# Fitting a minibinder to a DUF1579 domain-containing protein

How can a small helical protein grip a surface where acidic loops lie alongside threonines and nonpolar side chains? Covering hydrocarbon is generally favorable, but stripping water from a carboxylate is costly unless a polar partner takes its place. Our target, a DUF1579 domain-containing protein from Actinomycetes, poses this problem to a 94-residue minibinder.

Target sequence: MDLGDRGDMTTQTTNPPVDDGRHDFDFLAGTWRVHHRKLADMTDPTCEEWVEFEGVQWMRQTLGGLGNVDNLRVESMPNGRSFEGMSVRLFDVEAGLWRIWWASTAAPGHLDSPVSGRWNGKRGDFHGADVVNGTPVSVRFEWTVEDGDTARWEQFFSFDEGSTWVHNWRMSFTRLDGDTAPLA

Starting binder: GLTVEEAIEEFRESAQKLAEESPEYFPNHGEKIAEKLEKALEEGKSLEEVAELAERMIRRLAKVGKKYFAPLIELLEKLKGVIEENAAEEAAQQ

The two are predicted to dock like this:
Amino acid sequence: MDLGDRGDMTTQTTNPPVDDGRHDFDFLAGTWRVHHRKLADMTDPTCEEWVEFEGVQWMRQTLGGLGNVDNLRVESMPNGRSFEGMSVRLFDVEAGLWRIWWASTAAPGHLDSPVSGRWNGKRGDFHGADVVNGTPVSVRFEWTVEDGDTARWEQFFSFDEGSTWVHNWRMSFTRLDGDTAPLA
Amino acid sequence: GLTVEEAIEEFRESAQKLAEESPEYFPNHGEKIAEKLEKALEEGKSLEEVAELAERMIRRLAKVGKKYFAPLIELLEKLKGVIEENAAEEAAQQ
């Protein structure tokens, strides 16, 4: 979206700024405390055990807002080890969709296949596929913006091609008052 | 009849064969189930408790994909039955 000089906007092409969804992740910029609630083993269809832990996430925009990158860090997982993740989000202008890739210290050197989707108001819905223990699964991410300082992300798997969905991870975001982003 | 340990091994082999014949079932599903039951035994859980664990896993598989997991559920039902029979024999001897 062009937010330049209002005079230039009116003299160049003064149509309202493009609102094709490219600004819908702008709220996520900055630093957040994140509460995690996650199935202990998301690859195990018999798993019923939930674990909870705390982390921090820092997101920054790039590519003039057509992309962003975050770093997610957990100092102490329930197993005592640290964990780091990274999301890369790119807006596909032609498709009008965001694509979101994930990498983490659990799988060094690997970048997951992306999920794709868009926002509708304060809700973002994204879908993709993964392979878990040789079984294809459908994947959904669901974002909810609650207000300027709180948001929520949830993940669901389907083992049966979308007939039944299993909630397996929730991240609850609270914006940190601060001037420092965690280093990656 | 089979011992519980022998039944778990038969379950492993059947689940692996299922995965080979139906690519949507990977050996790790059966292997992880077997490992959970074996861990319960190593931790000193009673055979009744191990059977209850099997039952919970059956219910979970049905909840997350009954049609998709039906063949694995059938195998695990058979294993649960052997565990229950052994639990009943053990209780009768004590």

All structures and binding outcomes here are computed rather than measured. Each variant is built on the baseline, the best design so far, and compared with it. Target residues are always labelled as such, and all others belong to the binder.

## 1. Glu24 to Ser, Val64 to Trp, Tyr68 to Trp

Loop residue Glu24 has no steady partner. Val64 in helix 3 rests on target Phe159 and Val166, and Tyr68 in helix 4 on target Thr135 and Phe159.

Computed binding goes down sharply, and no reliable binding mode emerges. Two tryptophans may overcrowd this patch, although the mutations are not tested separately.

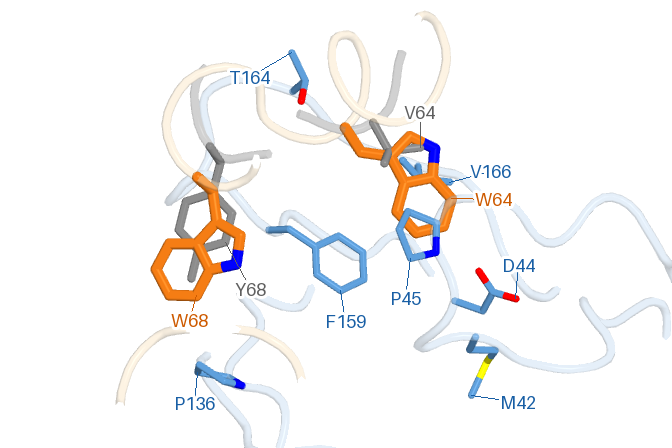
Val64 to Trp and Tyr68 to Trp near target Phe159 and Val166, with old side chains gray, new ones orange and target residues blue. In every panel, a dashed line is a polar contact in that particular model; the text goes by what most predictions agree on, which may be fewer bonds.

## 2. Lys32 to His, Leu61 to Ile, Phe69 to Thr

Lys32 in helix 2 meets the target through a salt bridge to Asp41, a hydrogen bond to Thr43 and contact with Asp44. Leu61 in helix 3 covers target Pro45 and Thr46, while Phe69 in helix 4 touches target Pro45 and Phe159.

The variant is far inferior by the score. The binder relocates, placing His32 against target Asp20 and Arg118 and Ile61 against target Ala95, with Thr69 unpartnered. Losing both a charge and an aromatic ring plausibly undermines the original fit.

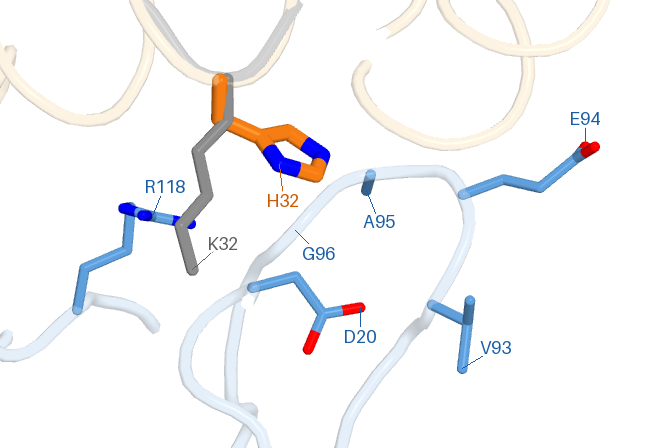
Lys32 to His near target Asp20 and Arg118, with the old binder overlaid on the new pose.

## 3. Asn28 to His, Lys36 to Met, Phe69 to Tyr

In helix 2, Asn28 has no lasting target contact, while Lys36 pairs with target Asp44 and hydrogen-bonds to target Thr46. Phe69 spans target Pro45 and Phe159.

This combination underperforms badly in silico and cannot be placed with confidence. Methionine cannot form lysine's salt bridge, and tyrosine may bury a hydroxyl, so either could contribute.

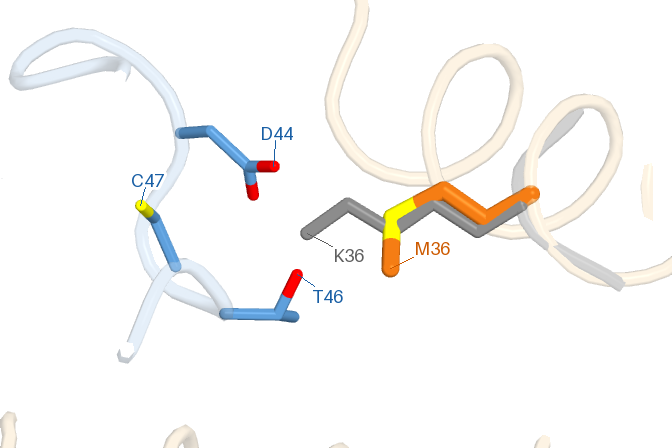
Lys36 to Met near target Asp44 and Thr46, with the variant overlaid on the earlier pose.

## 4. Phe26 to Ala

Phe26, in a loop, only grazes target Gly134 and Thr135.

Computed binding goes up, and Ala26 enters the baseline. Its methyl group settles against target Thr135, suggesting that a small side chain fits here more easily than a ring.

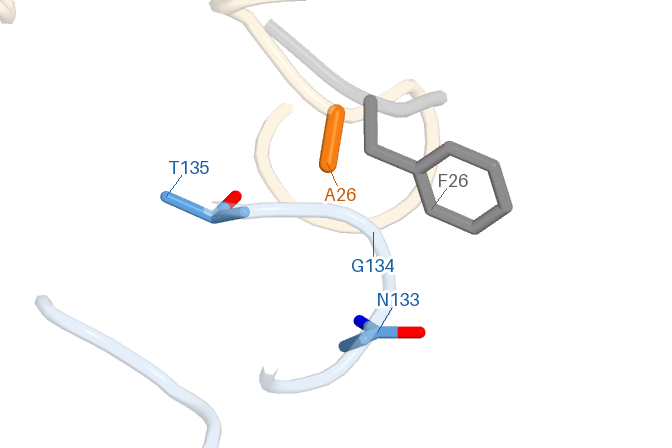
Phe26 to Ala beside target Gly134 and Thr135.

## 5. Ile33 to Leu

Ile33 in helix 2 leans on target Thr46.

The mutation is predicted to destabilize the complex. Leucine keeps that contact, and His29 even gains one with target Phe159, so the contacts do not explain the loss.

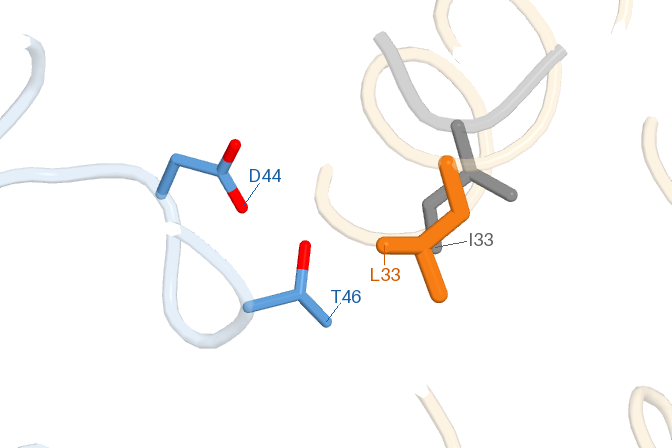
Ile33 to Leu beside target Asp44 and Thr46.

## 6. Met57 to Leu, Gly65 to Arg, Tyr68 to Phe

Met57 in helix 3 touches target Thr46, loop residue Gly65 brushes target Asp160, and Tyr68 lies against target Phe159.

By the score this variant is much inferior, and its placement is uncertain. Arginine may not fit where glycine sits, but a triple mutation cannot establish that.

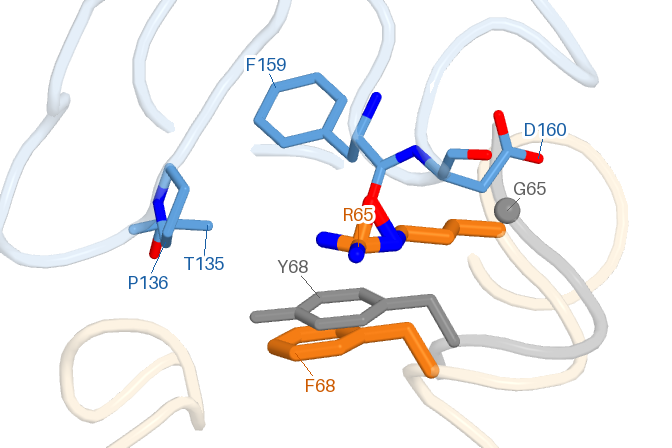
Gly65 to Arg and Tyr68 to Phe near target Phe159 and Asp160.

## 7. Tyr68 to Phe

Tyr68, resting on target Phe159, now loses its hydroxyl with no accompanying mutation.

The variant outperforms the baseline in silico and replaces it. Phe68 contacts target Phe159 and Asp160, and Val64 gains target Pro45. The ring perhaps settles better without a hydroxyl to solvate. Variant 6's loss therefore probably involves its other mutations.

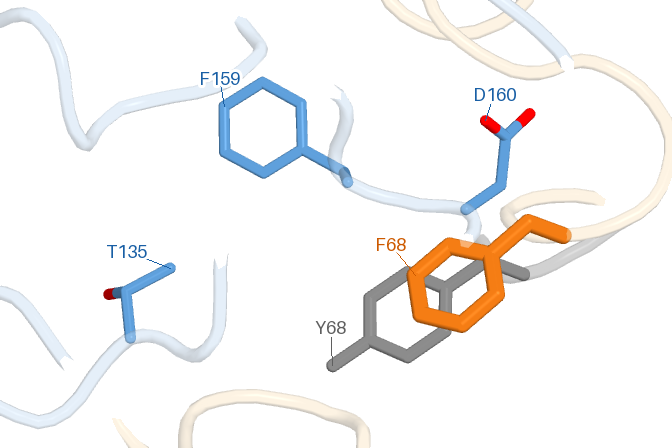
Tyr68 to Phe beside target Phe159 and Asp160.

## 8. Leu61 to Ile

Leu61 lies across target Pro45 and Thr46.

Computed binding goes down steeply. Ile61 retains the threonine contact but loses the proline. The two side chains are isomers, so shape is the likely cause: branching nearer the backbone leaves less bulk at the tip.

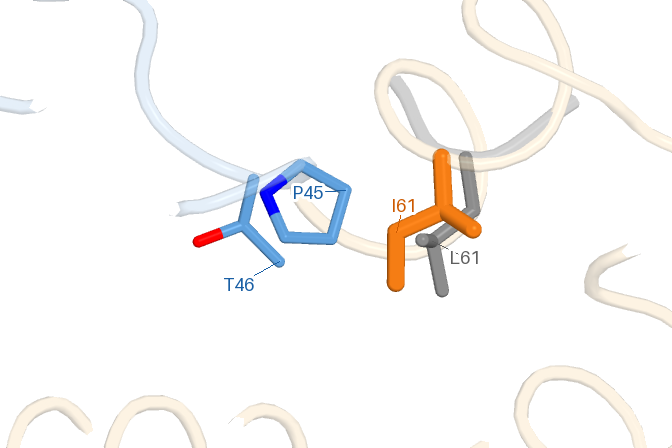
Leu61 to Ile beside target Pro45 and Thr46.

## 9. Arg60 to Val

Arg60 in helix 3 runs along target Thr46 and Glu48 and hydrogen-bonds to the backbone of target Cys47.

Valine is inferior by the score. It keeps both packing partners but cannot make the hydrogen bond. That loss, along with removing a positive charge near a glutamate, probably accounts for the decline.

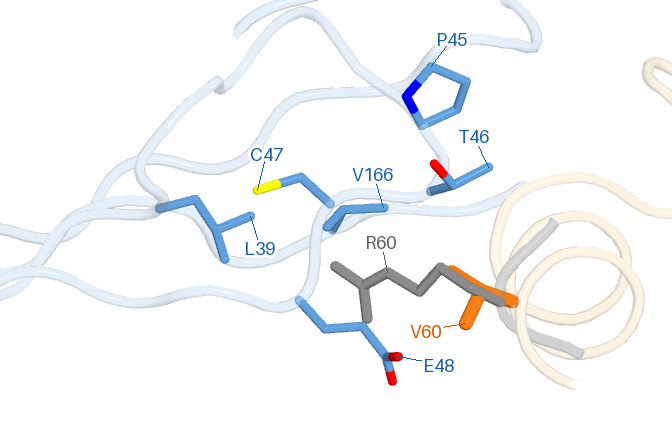
Arg60 to Val near target Thr46, Cys47 and Glu48.

## 10. His29 to Trp, Val64 to Pro, Phe68 to Lys

His29 in helix 2 touches target Pro45. Val64 meets target Pro45 and Val166, and Phe68 meets target Phe159 and Asp160.

Together, the mutations are predicted to destabilize the complex greatly. Trp29 hydrogen-bonds to the backbone of target Thr43 and covers target Pro45 and Phe159, while Arg60 adds packing against target Cys47. However, Pro64 disengages and Lys68 keeps only target Asp160. Lost nonpolar contact, and perhaps a helix distorted by proline, may outweigh the gains.

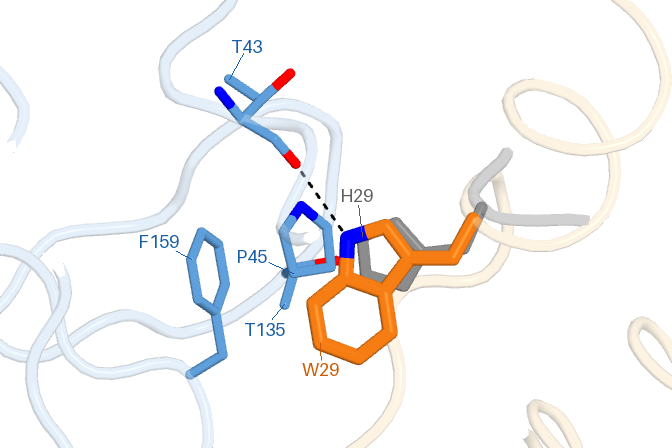
His29 to Trp near target Thr43, Pro45 and Phe159.

## 11. Phe69 to Met

The ring of Phe69 bridges target Pro45 and Phe159.

In silico, methionine underperforms by a wide margin. It only skims those residues, and Phe68 loses target Phe159 too. New contacts form (Arg60, Val64 and Lys67 with target Pro45, Thr164 and Asp160, respectively), but apparently cannot replace the aromatic packing.

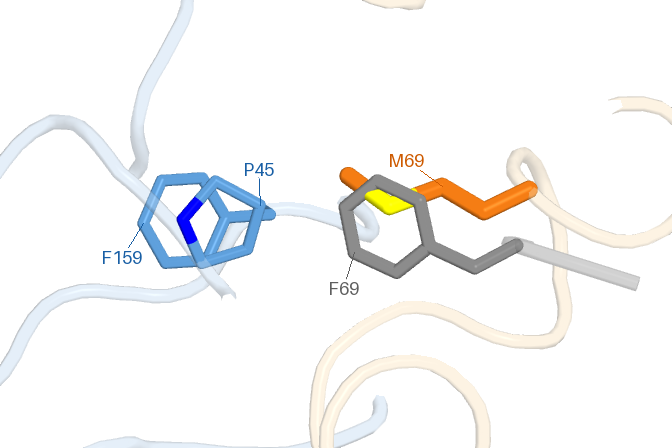
Phe69 to Met beside target Pro45 and Phe159.

## 12. Gly65 to Asn

Gly65 makes only glancing contact with target Asp160 and Thr164.

Computed binding goes far down. Asn65 hydrogen-bonds to the aspartate and touches the threonine, and Arg60 bonds to the backbone of target Pro45, but Phe69 loses target Phe159. A side chain here may shift the loop at the expense of neighboring packing.

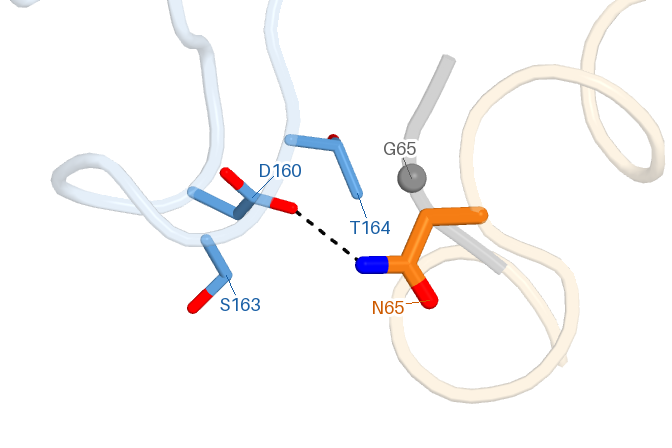
Gly65 to Asn beside target Asp160 and Thr164.

## 13. Pro23 to Ser, Ala26 to Gln, Phe69 to Trp

Loop residue Pro23 has no steady partner, Ala26 sits on target Thr135, and Phe69 covers target Pro45 and Phe159.

The result is far inferior by the score. Ser23 grazes target Gly134, Gln26 meets target Asn133 and Gly134, and Trp69 keeps the old ring's partners. Meanwhile Lys32 loses its hydrogen bond to target Thr43, and Val64 and Phe68 lose target Pro45 and Asp160, respectively. The added bulk may push the binder out of alignment.

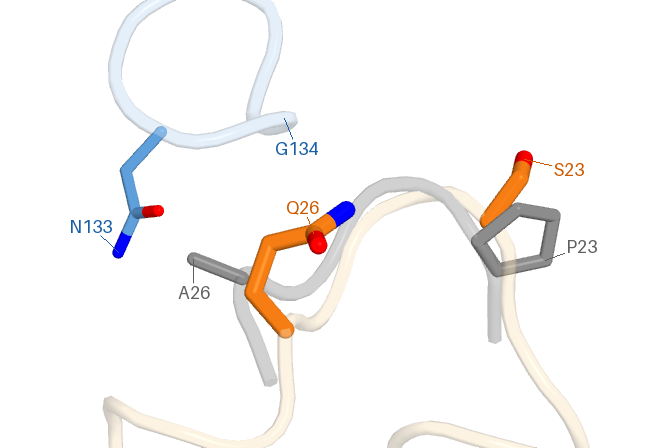
Ala26 to Gln and Pro23 to Ser near target Asn133 and Gly134, with the old binder overlaid on the new pose.

## 14. Glu21 to Arg, Glu24 to Lys, His29 to Trp

Glu21 in helix 1 lacks a steady target contact, Glu24 brushes target Pro136, and His29 rests on target Pro45.

These mutations are predicted to stabilize the complex, and all three join the baseline. Arg21 remains unpartnered, but Lys24 forms a salt bridge with target Glu161. Trp29 hydrogen-bonds to the backbone of target Thr43 and covers target Pro45, Thr135 and Phe159, while Val64 gives up the proline. Both charge complementarity and the broad indole ring may help, though neither is isolated.

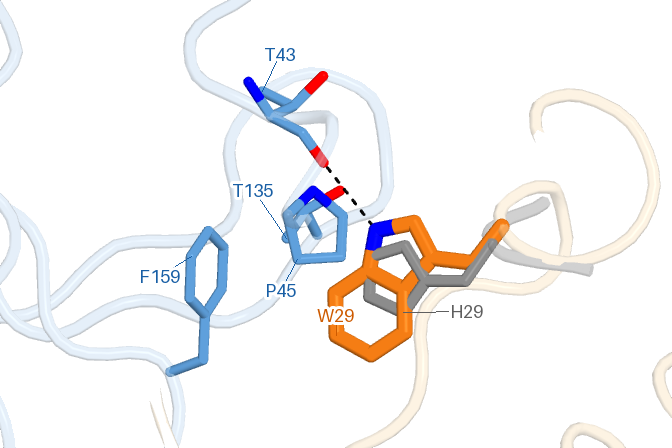
His29 to Trp among target Thr43, Pro45, Thr135 and Phe159.

## 15. Met57 to Ala, Arg60 to Ser, Leu61 to Phe

All three residues touch target Thr46. Arg60 also engages target Cys47 and Glu48, and Leu61 reaches target Pro45.

The variant underperforms severely in silico, with no dependable bound arrangement. Shortening two side chains while enlarging the third probably spoils this face of helix 3.

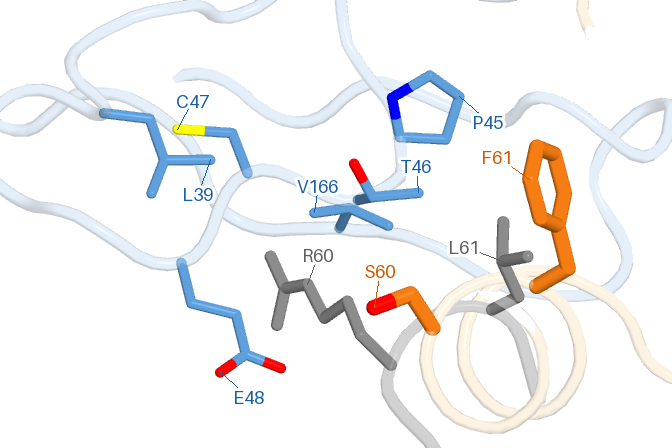
Arg60 to Ser and Leu61 to Phe near target Pro45, Thr46 and Glu48.

## 16. Gly65 to Lys

Gly65 still lies just within reach of target Asp160 and Thr164.

Lysine is predicted to destabilize the complex strongly. It touches the threonine but forms no salt bridge with the aspartate. With asparagine also faring poorly, as does the variant containing arginine, this loop may need glycine's small size or backbone freedom.

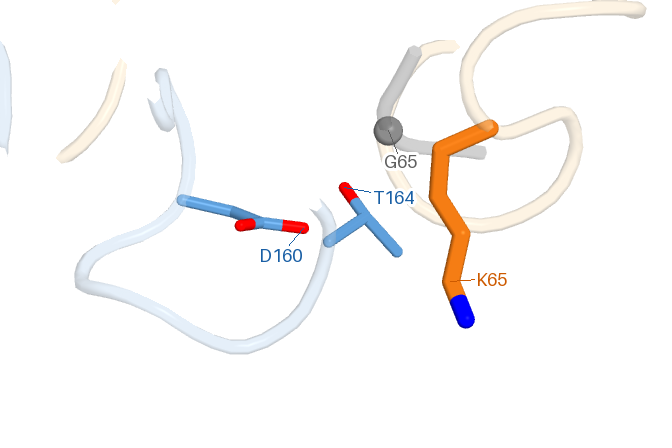
Gly65 to Lys beside target Asp160 and Thr164.

## What this target wants from a binder

The best design is variant 14, which carries Arg21, Lys24, Ala26, Trp29 and Phe68. It is far superior to the start by the score, and its interface is predicted with confidence.

Final binder: GLTVEEAIEEFRESAQKLAERSPKYAPNWGEKIAEKLEKALEEGKSLEEVAELAERMIRRLAKVGKKFFAPLIELLEKLKGVIEENAAEEAAQQ

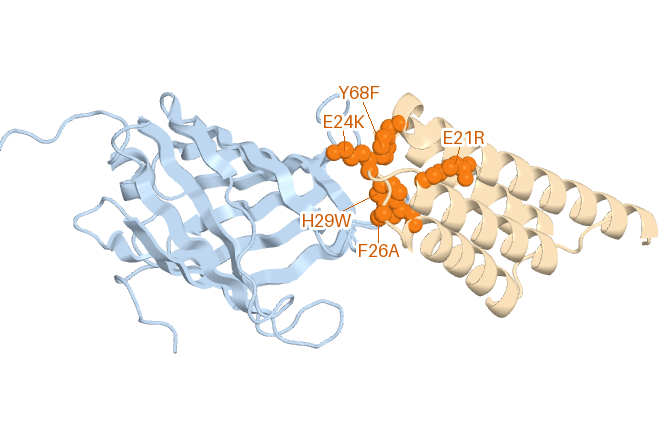
The final complex, with the target pale blue, the binder pale orange and side chains that differ from the start as orange spheres.

The predictions favor a closely fitted nonpolar center over target Pro45, Thr46 and Phe159: isoleucine at binder position 33, leucine at 61, and phenylalanine at 68 and 69. Trp29, Met57 and Val64 complete this surface, although their positions are tested only in combinations.

Around that center, the favored design answers acidic residues with long, positive side chains. Lys24, Lys32 and Lys36 pair with target Glu161, Asp41 and Asp44, respectively, and Arg60 bonds to the backbone of target Cys47. Of these, only Arg60 is tested alone.

In the binder's loops, the predictions favor small residues at two positions, alanine at 26 and glycine at 65. They argue against treating leucine and isoleucine as interchangeable, replacing Phe69, or gaining peripheral hydrogen bonds at the cost of central aromatic packing.